The target is a DUF222 domain-containing protein from Micrococcaceae.

Target sequence: MSALRDEARAPNTAPERLTELAHLEGDRGDIDSDAGWCREYVAANINTPLATLQELAADMNDCMARRNAAKNPMLDKATLWLMIEDRDDLTADAARERLGLAPKPRLNAIARAVHIPVVDPKTGRIIR

Starting nanobody, numbered sequentially along the chain: EVQLVESGGGVVQPGGSLRLSCAASGFTISSNNMYWYRQAAGIERELIASITDSGQTAYVKSVKGRFTISRDNSENTMYLQMNSLRAEDTGLYYCAKIGDGGFPFLHPEPDLIDYWGQGTLVTVSS

Co-folded model of the target and the binder:
Amino acid sequence: MSALRDEARAPNTAPERLTELAHLEGDRGDIDSDAGWCREYVAANINTPLATLQELAADMNDCMARRNAAKNPMLDKATLWLMIEDRDDLTADAARERLGLAPKPRLNAIARAVHIPVVDPKTGRIIR
Amino acid sequence: EVQLVESGGGVVQPGGSLRLSCAASGFTISSNNMYWYRQAAGIERELIASITDSGQTAYVKSVKGRFTISRDNSENTMYLQMNSLRAEDTGLYYCAKIGDGGFPFLHPEPDLIDYWGQGTLVTVSS
């Protein structure tokens, strides 16, 4: 395990250092690069500054960082509300769970089976 | 109960191929990130390939282009197709899963894994 990955996971790593580790250079999808490892671990770290968590929650190029940020207890409710319709179903589910909402509807399966115009009765959202 | 059972290991010559299987029970493989790790003698297990619930894959450079991770959701089974095998590929191969309450890392260090198979041995020798 690299020292950078150890720092990103450690519960007592300084908040400014966690922000630095979220911005390492490298291809996030490369298992040999610390960049992806550290971003995911920082998203899960309880010491990560709120601004850094909000940045990770908004990263549309990294659904794993968004999922981890949504599960992080330190992420604020206003940001969670922005995530309840995330295009990644599991990100949306994590945010909805934190807000006490039903999981994101999987409307393609419902629409294929029944073909109904859909208002989700659990969330009140008009879906189509 | 979550169980993972690897199979398909064996002895092959350099340049040969093997296909490893990981039969899963107690959960649905298509709803989870799944991982292949390998352990050479005297070193810790290393992540070599991953597949997300959405089917995205990642590999270490040493196996990229030679190994392919895949799954068959109807069989609830994950695979690792290993081509162009080299002596340095020798080791125990494990499939792995993080538990449902854990963070869904794409890049988990081994100590974050909640479930391991027993491992299947691959020996590449002439």

Every structure here is computed, and every verdict on binding is a prediction from scoring a modelled interface, not a measurement.

## Round 1: G99S and L106P

What happens when the binder's CDR3 loop takes G99S and L106P together? The modelled interaction gets much weaker, and the starting design remains the current lead.

Binder Gly99 has no steady target contact, while Leu106 makes a backbone hydrogen bond to target Glu40. The variant cannot be placed reliably. Both substitutions restrict backbone freedom, and proline also removes an amide hydrogen, so either might disturb the loop.

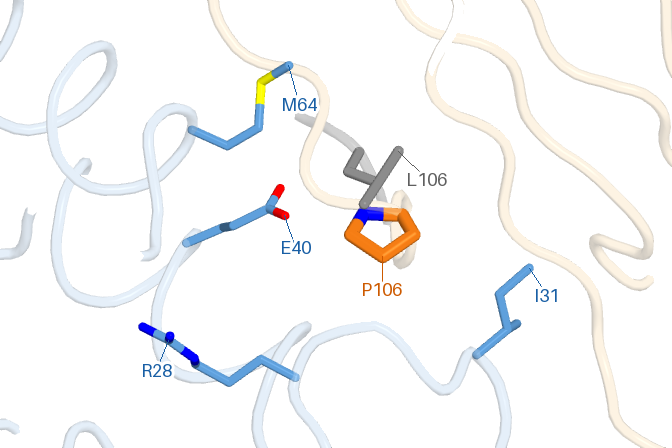
L106P is overlaid on the earlier design's pose, with the old side chain gray, the new one orange, and target Arg28, Ile31, Glu40 and Met64 blue. Each close-up shows one of several predicted models, with close polar atoms joined by dashes; a bond that most other predictions lack is treated as absent in the text.

## Round 2: H107R and L112A

How does the CDR3 pair H107R and L112A fare? It is far inferior by the score and is dropped.

Binder His107 lies against target Ile31, Gly36 and Trp37 and hydrogen-bonds to Glu40 and Tyr41. Binder Leu112 rests on target Arg9 and Tyr41. No dependable pose emerges for the variant. Arginine may fit poorly, or alanine may cover too little surface, but the effects cannot be separated.

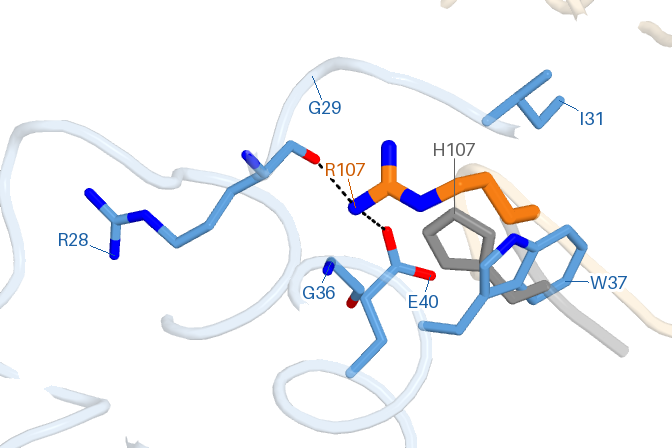
H107R is shown with target Ile31, Gly36, Trp37 and Glu40.

## Round 3: L106M

What does L106M do on its own in CDR3? The modelled interaction gets much stronger, and this variant becomes the current lead.

Binder Met106 makes the same backbone hydrogen bond to target Glu40 as leucine, so the contacts do not explain the gain. A flexible, unbranched side chain may simply settle more easily here.

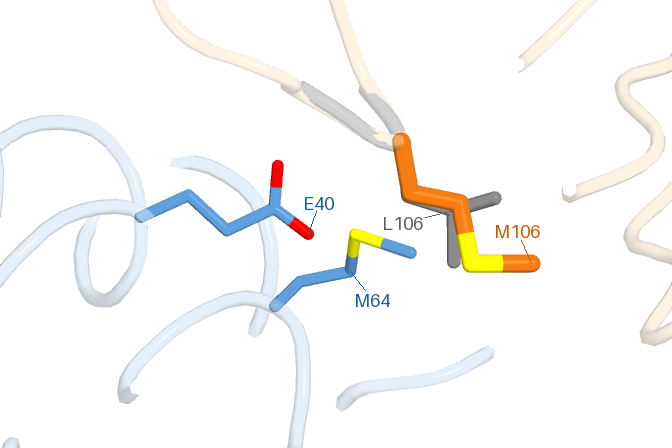
L106M appears beside target Glu40 and Met64.

## Round 4: H107F

With Met106 in the binder, what follows from H107F next door? The variant is superior by the score, so the current lead now carries L106M and H107F.

Phenylalanine gives up histidine's side-chain hydrogen bond to target Glu40 but keeps the backbone bonds to Glu40 and Tyr41. Its packing extends from target Ile31, Gly36 and Trp37 to Arg28 and Gly29. Elsewhere, binder Asp53 loses contact with target Leu90. Broader coverage by the larger, nonpolar ring probably outweighs these losses.

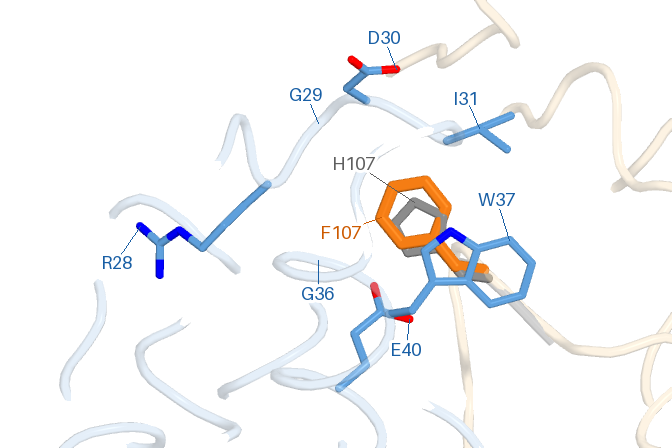
H107F is drawn with target Arg28, Gly29, Ile31, Trp37 and Glu40.

## Round 5: F103V

What is the effect of F103V in CDR3? The modelled interaction becomes far weaker, and the binder keeps Phe103.

That ring contacts target Ala44, Asn68, Lys71 and Asn72, whereas the valine variant finds no convincing position on the target. A short, branched side chain probably cannot span the same surface.

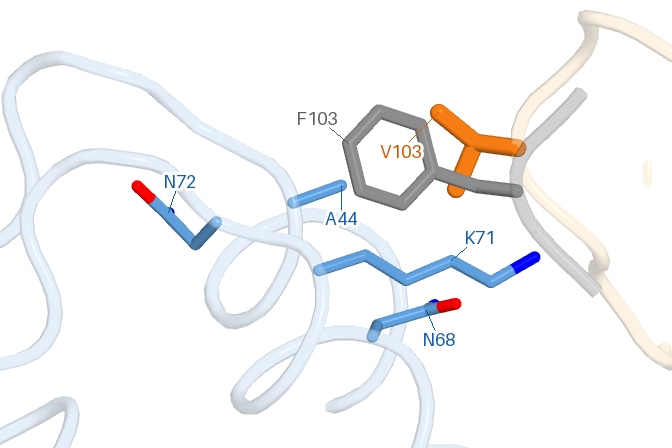
F103V is shown among target Ala44, Asn68, Lys71 and Asn72.

## Round 6: F103H

How does F103H compare with the current lead? By the score it is far inferior, and it is set aside.

Binder His103 still meets target Ala44, Asn68 and Lys71 and adds a hydrogen bond to Asn68, but it no longer reaches Asn72. Taken with the valine result, this suggests that a large nonpolar face is worth more here than an extra polar bond.

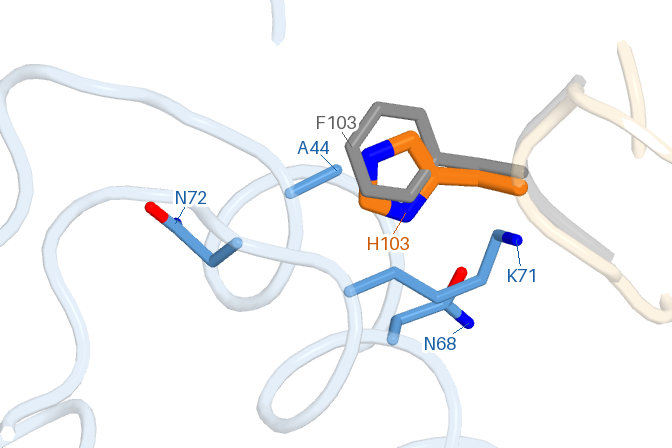
F103H is shown with target Ala44, Asn68, Lys71 and Asn72.

## Round 7: D53S and L112D

What comes of pairing D53S in CDR2 with L112D in CDR3? The modelled interaction weakens sharply, and neither is kept.

Binder Asp53 forms a salt bridge with target Arg67, though it sits near the like-charged target Asp88. Binder Leu112 covers target Arg9 and Tyr41. The variant has no trustworthy pose, and losing the salt bridge, the nonpolar packing or both could be responsible.

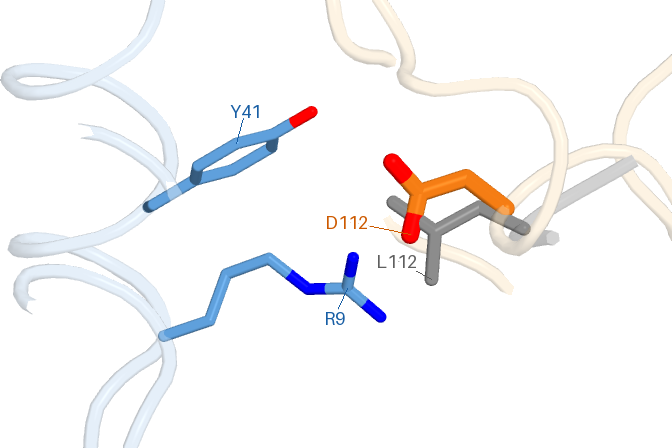
L112D is overlaid on the earlier design's pose beside target Arg9 and Tyr41.

## Round 8: F105H

Where does F105H, in CDR3, leave the design? The variant is far inferior by the score, so the current lead stands.

Binder Phe105 nestles against target Glu40, Tyr41, Ala44 and Asn68, all in helices. With histidine, the complex cannot be modelled with confidence. The smaller, more polar ring may fill this site poorly and cost more to bury.

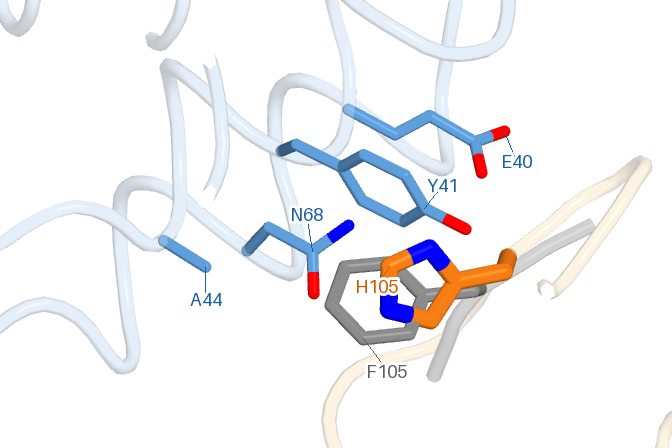
F105H is overlaid on the earlier design's pose with target Glu40, Tyr41, Ala44 and Asn68.

## Round 9: D53S and E109D

What if D53S is combined with E109D in CDR3? The modelled interaction is much weaker, and both are discarded.

Binder Glu109 forms a salt bridge with target Arg5, lies along Trp37 and Tyr41, and makes a backbone hydrogen bond to Tyr41. The variant's placement is uncertain. Aspartate keeps the charge but may lack the reach. However, D53S also removes the partner of target Arg67, so neither takes the blame alone.

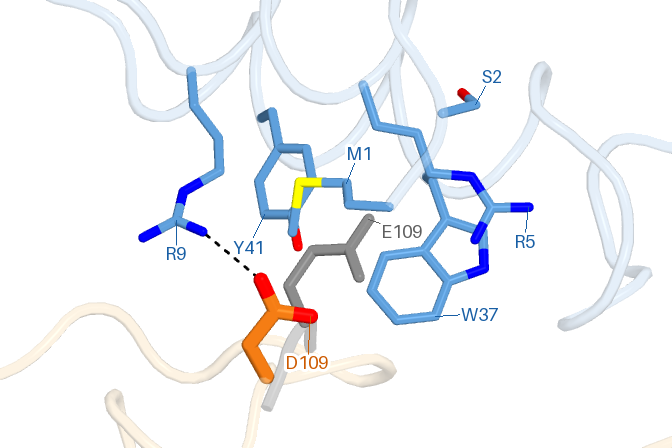
E109D appears with target Met1, Arg5, Trp37 and Tyr41.

## Round 10: S50T and L112F

How do S50T in CDR2 and L112F in CDR3 perform together? The modelled interaction gets stronger, and both join L106M and H107F in the current lead.

Binder Thr50, like serine, only grazes target Ile31, and binder Phe112, like leucine, rests on target Arg9 and Tyr41. Binder Asp100 gains a backbone hydrogen bond to target Lys71, while binder Phe107 trades target Arg28 for Asp30. An aromatic ring could suit arginine and tyrosine neighbours, but neither substitution is tested alone.

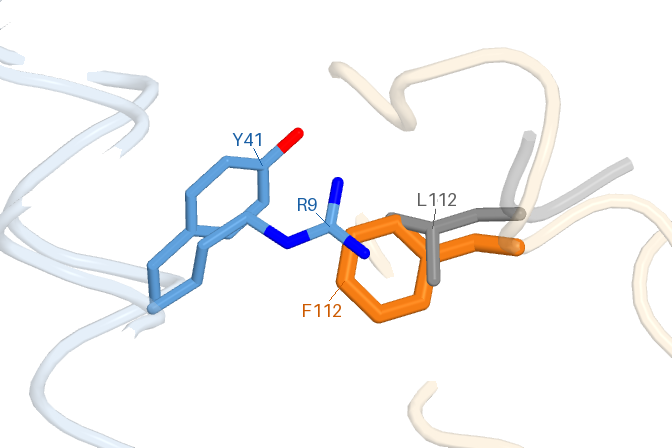
L112F is drawn beside target Arg9 and Tyr41.

## Round 11: F107M and F112D

What results from F107M with F112D in CDR3? The pair is far inferior by the score and is not carried forward.

Binder Met107 retains most packing partners but loses target Gly29 and the backbone hydrogen bonds to Glu40 and Tyr41. Binder Asp112 replaces packing with a salt bridge to target Arg9 and a hydrogen bond to Tyr41. The bond from binder Asp100 to target Lys71 also disappears. The new polar contacts apparently cannot offset the combined losses.

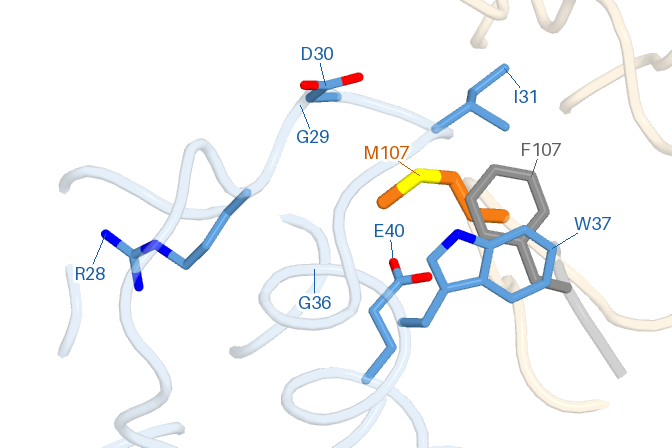
F107M is shown with target Gly29, Asp30, Ile31, Trp37 and Glu40.

## Round 12: F105P

How does the design respond to F105P in CDR3? Its modelled interaction gets far weaker, and binder Phe105 stays.

No reliable pose is found. Proline removes the aromatic ring that meets target Glu40, Tyr41, Ala44 and Asn68, and it constrains the backbone. Lost packing would fit the histidine result too, and a distorted loop may add to the cost.

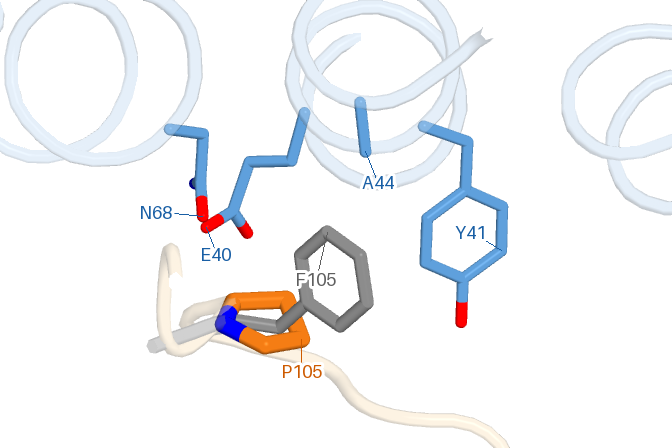
F105P is overlaid on the earlier design's pose near target Glu40, Tyr41, Ala44 and Asn68.

## Round 13: F107L

What does F107L alone do in CDR3? It leaves the design far inferior by the score, so the binder retains Phe107.

Leucine preserves the backbone hydrogen bonds and the packing against target Ile31, Gly36 and Trp37, but misses Gly29 and Asp30. Binder Asp100 also loses its bond to target Lys71, and binder Pro104 its contact with target Asn68. Nonpolar character alone seems insufficient without the breadth of the phenyl ring.

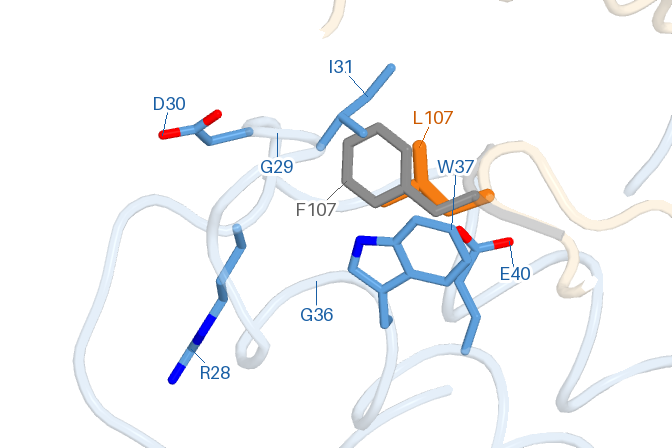
F107L appears with target Gly29, Asp30, Ile31, Gly36 and Trp37.

## Round 14: F105S

What happens with F105S in CDR3? The modelled interaction becomes much weaker, and the current lead is unchanged.

The variant yields no credible arrangement on the target. Small, polar serine probably cannot replace phenylalanine's packing against target Glu40, Tyr41, Ala44 and Asn68. Along with histidine and proline, it points to a need for nonpolar bulk.

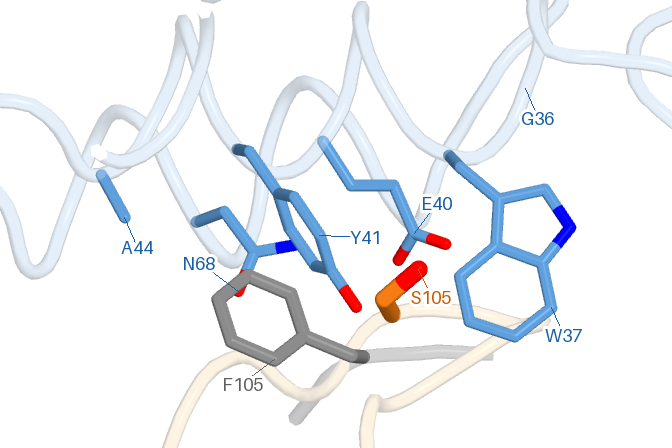
F105S is overlaid on the earlier design's pose among target Glu40, Tyr41, Ala44 and Asn68.

## Round 15: P108V

How does P108V in CDR3 turn out? It is inferior by the score, and binder Pro108 remains.

Both residues only brush target Trp37 and Tyr41. Although binder Asp53 gains contact with target Leu90, backbone hydrogen bonds vanish between binder Asp100 and target Lys71 and between binder Phe107 and target Tyr41. Proline may help indirectly by holding the loop in shape.

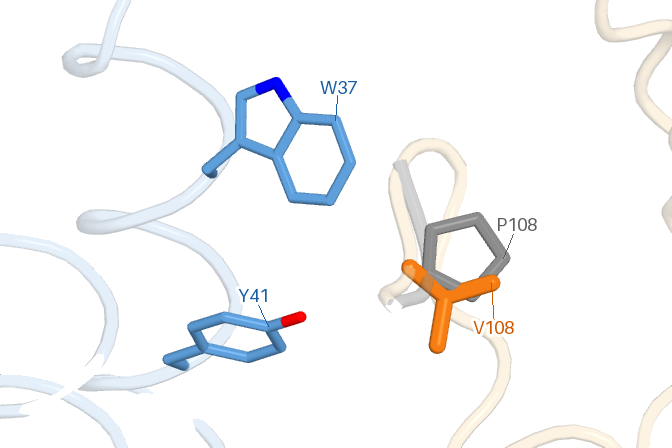
P108V is shown beside target Trp37 and Tyr41.

## What the target asks of a binder

The best design overall comes from round 10 and carries S50T, L106M, H107F and L112F. Its interface is confidently predicted, and its modelled interaction is much stronger than the starting design's.

Final sequence: EVQLVESGGGVVQPGGSLRLSCAASGFTISSNNMYWYRQAAGIERELIATITDSGQTAYVKSVKGRFTISRDNSENTMYLQMNSLRAEDTGLYYCAKIGDGGFPFMFPEPDFIDYWGQGTLVTVSS

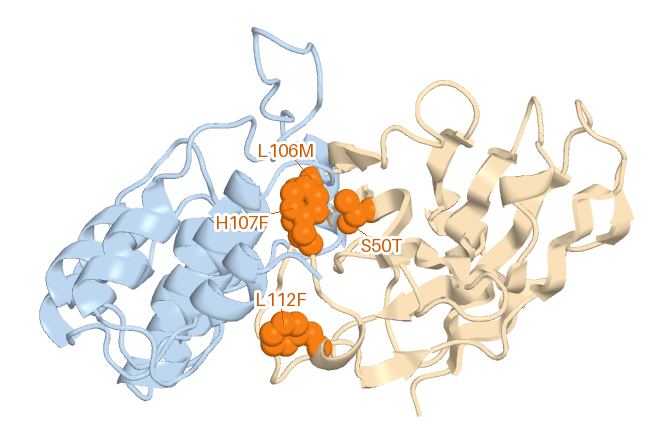
The final complex shows the target in pale blue and the binder in pale orange, with side chains that differ from the start as orange spheres.

The predictions favor an interface carried by CDR3, with broad, nonpolar rings at binder positions 103, 105 and 107. The first two cover the target's helical surface around Ala44 and Asn68, while the third reaches from target Trp37 to the loop around Ile31. They also favor methionine at binder position 106 and proline at 108. Phe112 and Thr50 are supported only as a pair.

Around this core, the best model keeps binder Asp53, Glu109 and Asp111 opposite target Arg67, Arg5 and Arg9, respectively, though none of these salt bridges is tested alone. Binder framework residues Leu47, Ala58 and Val60 add nonpolar contact with target Ile31.

The predictions argue against shrinking the three central rings or making them polar, even when a new hydrogen bond appears. Designs with alanine or aspartate at binder position 112, or proline at 106, also fare poorly, although each carries a second substitution that may share the blame.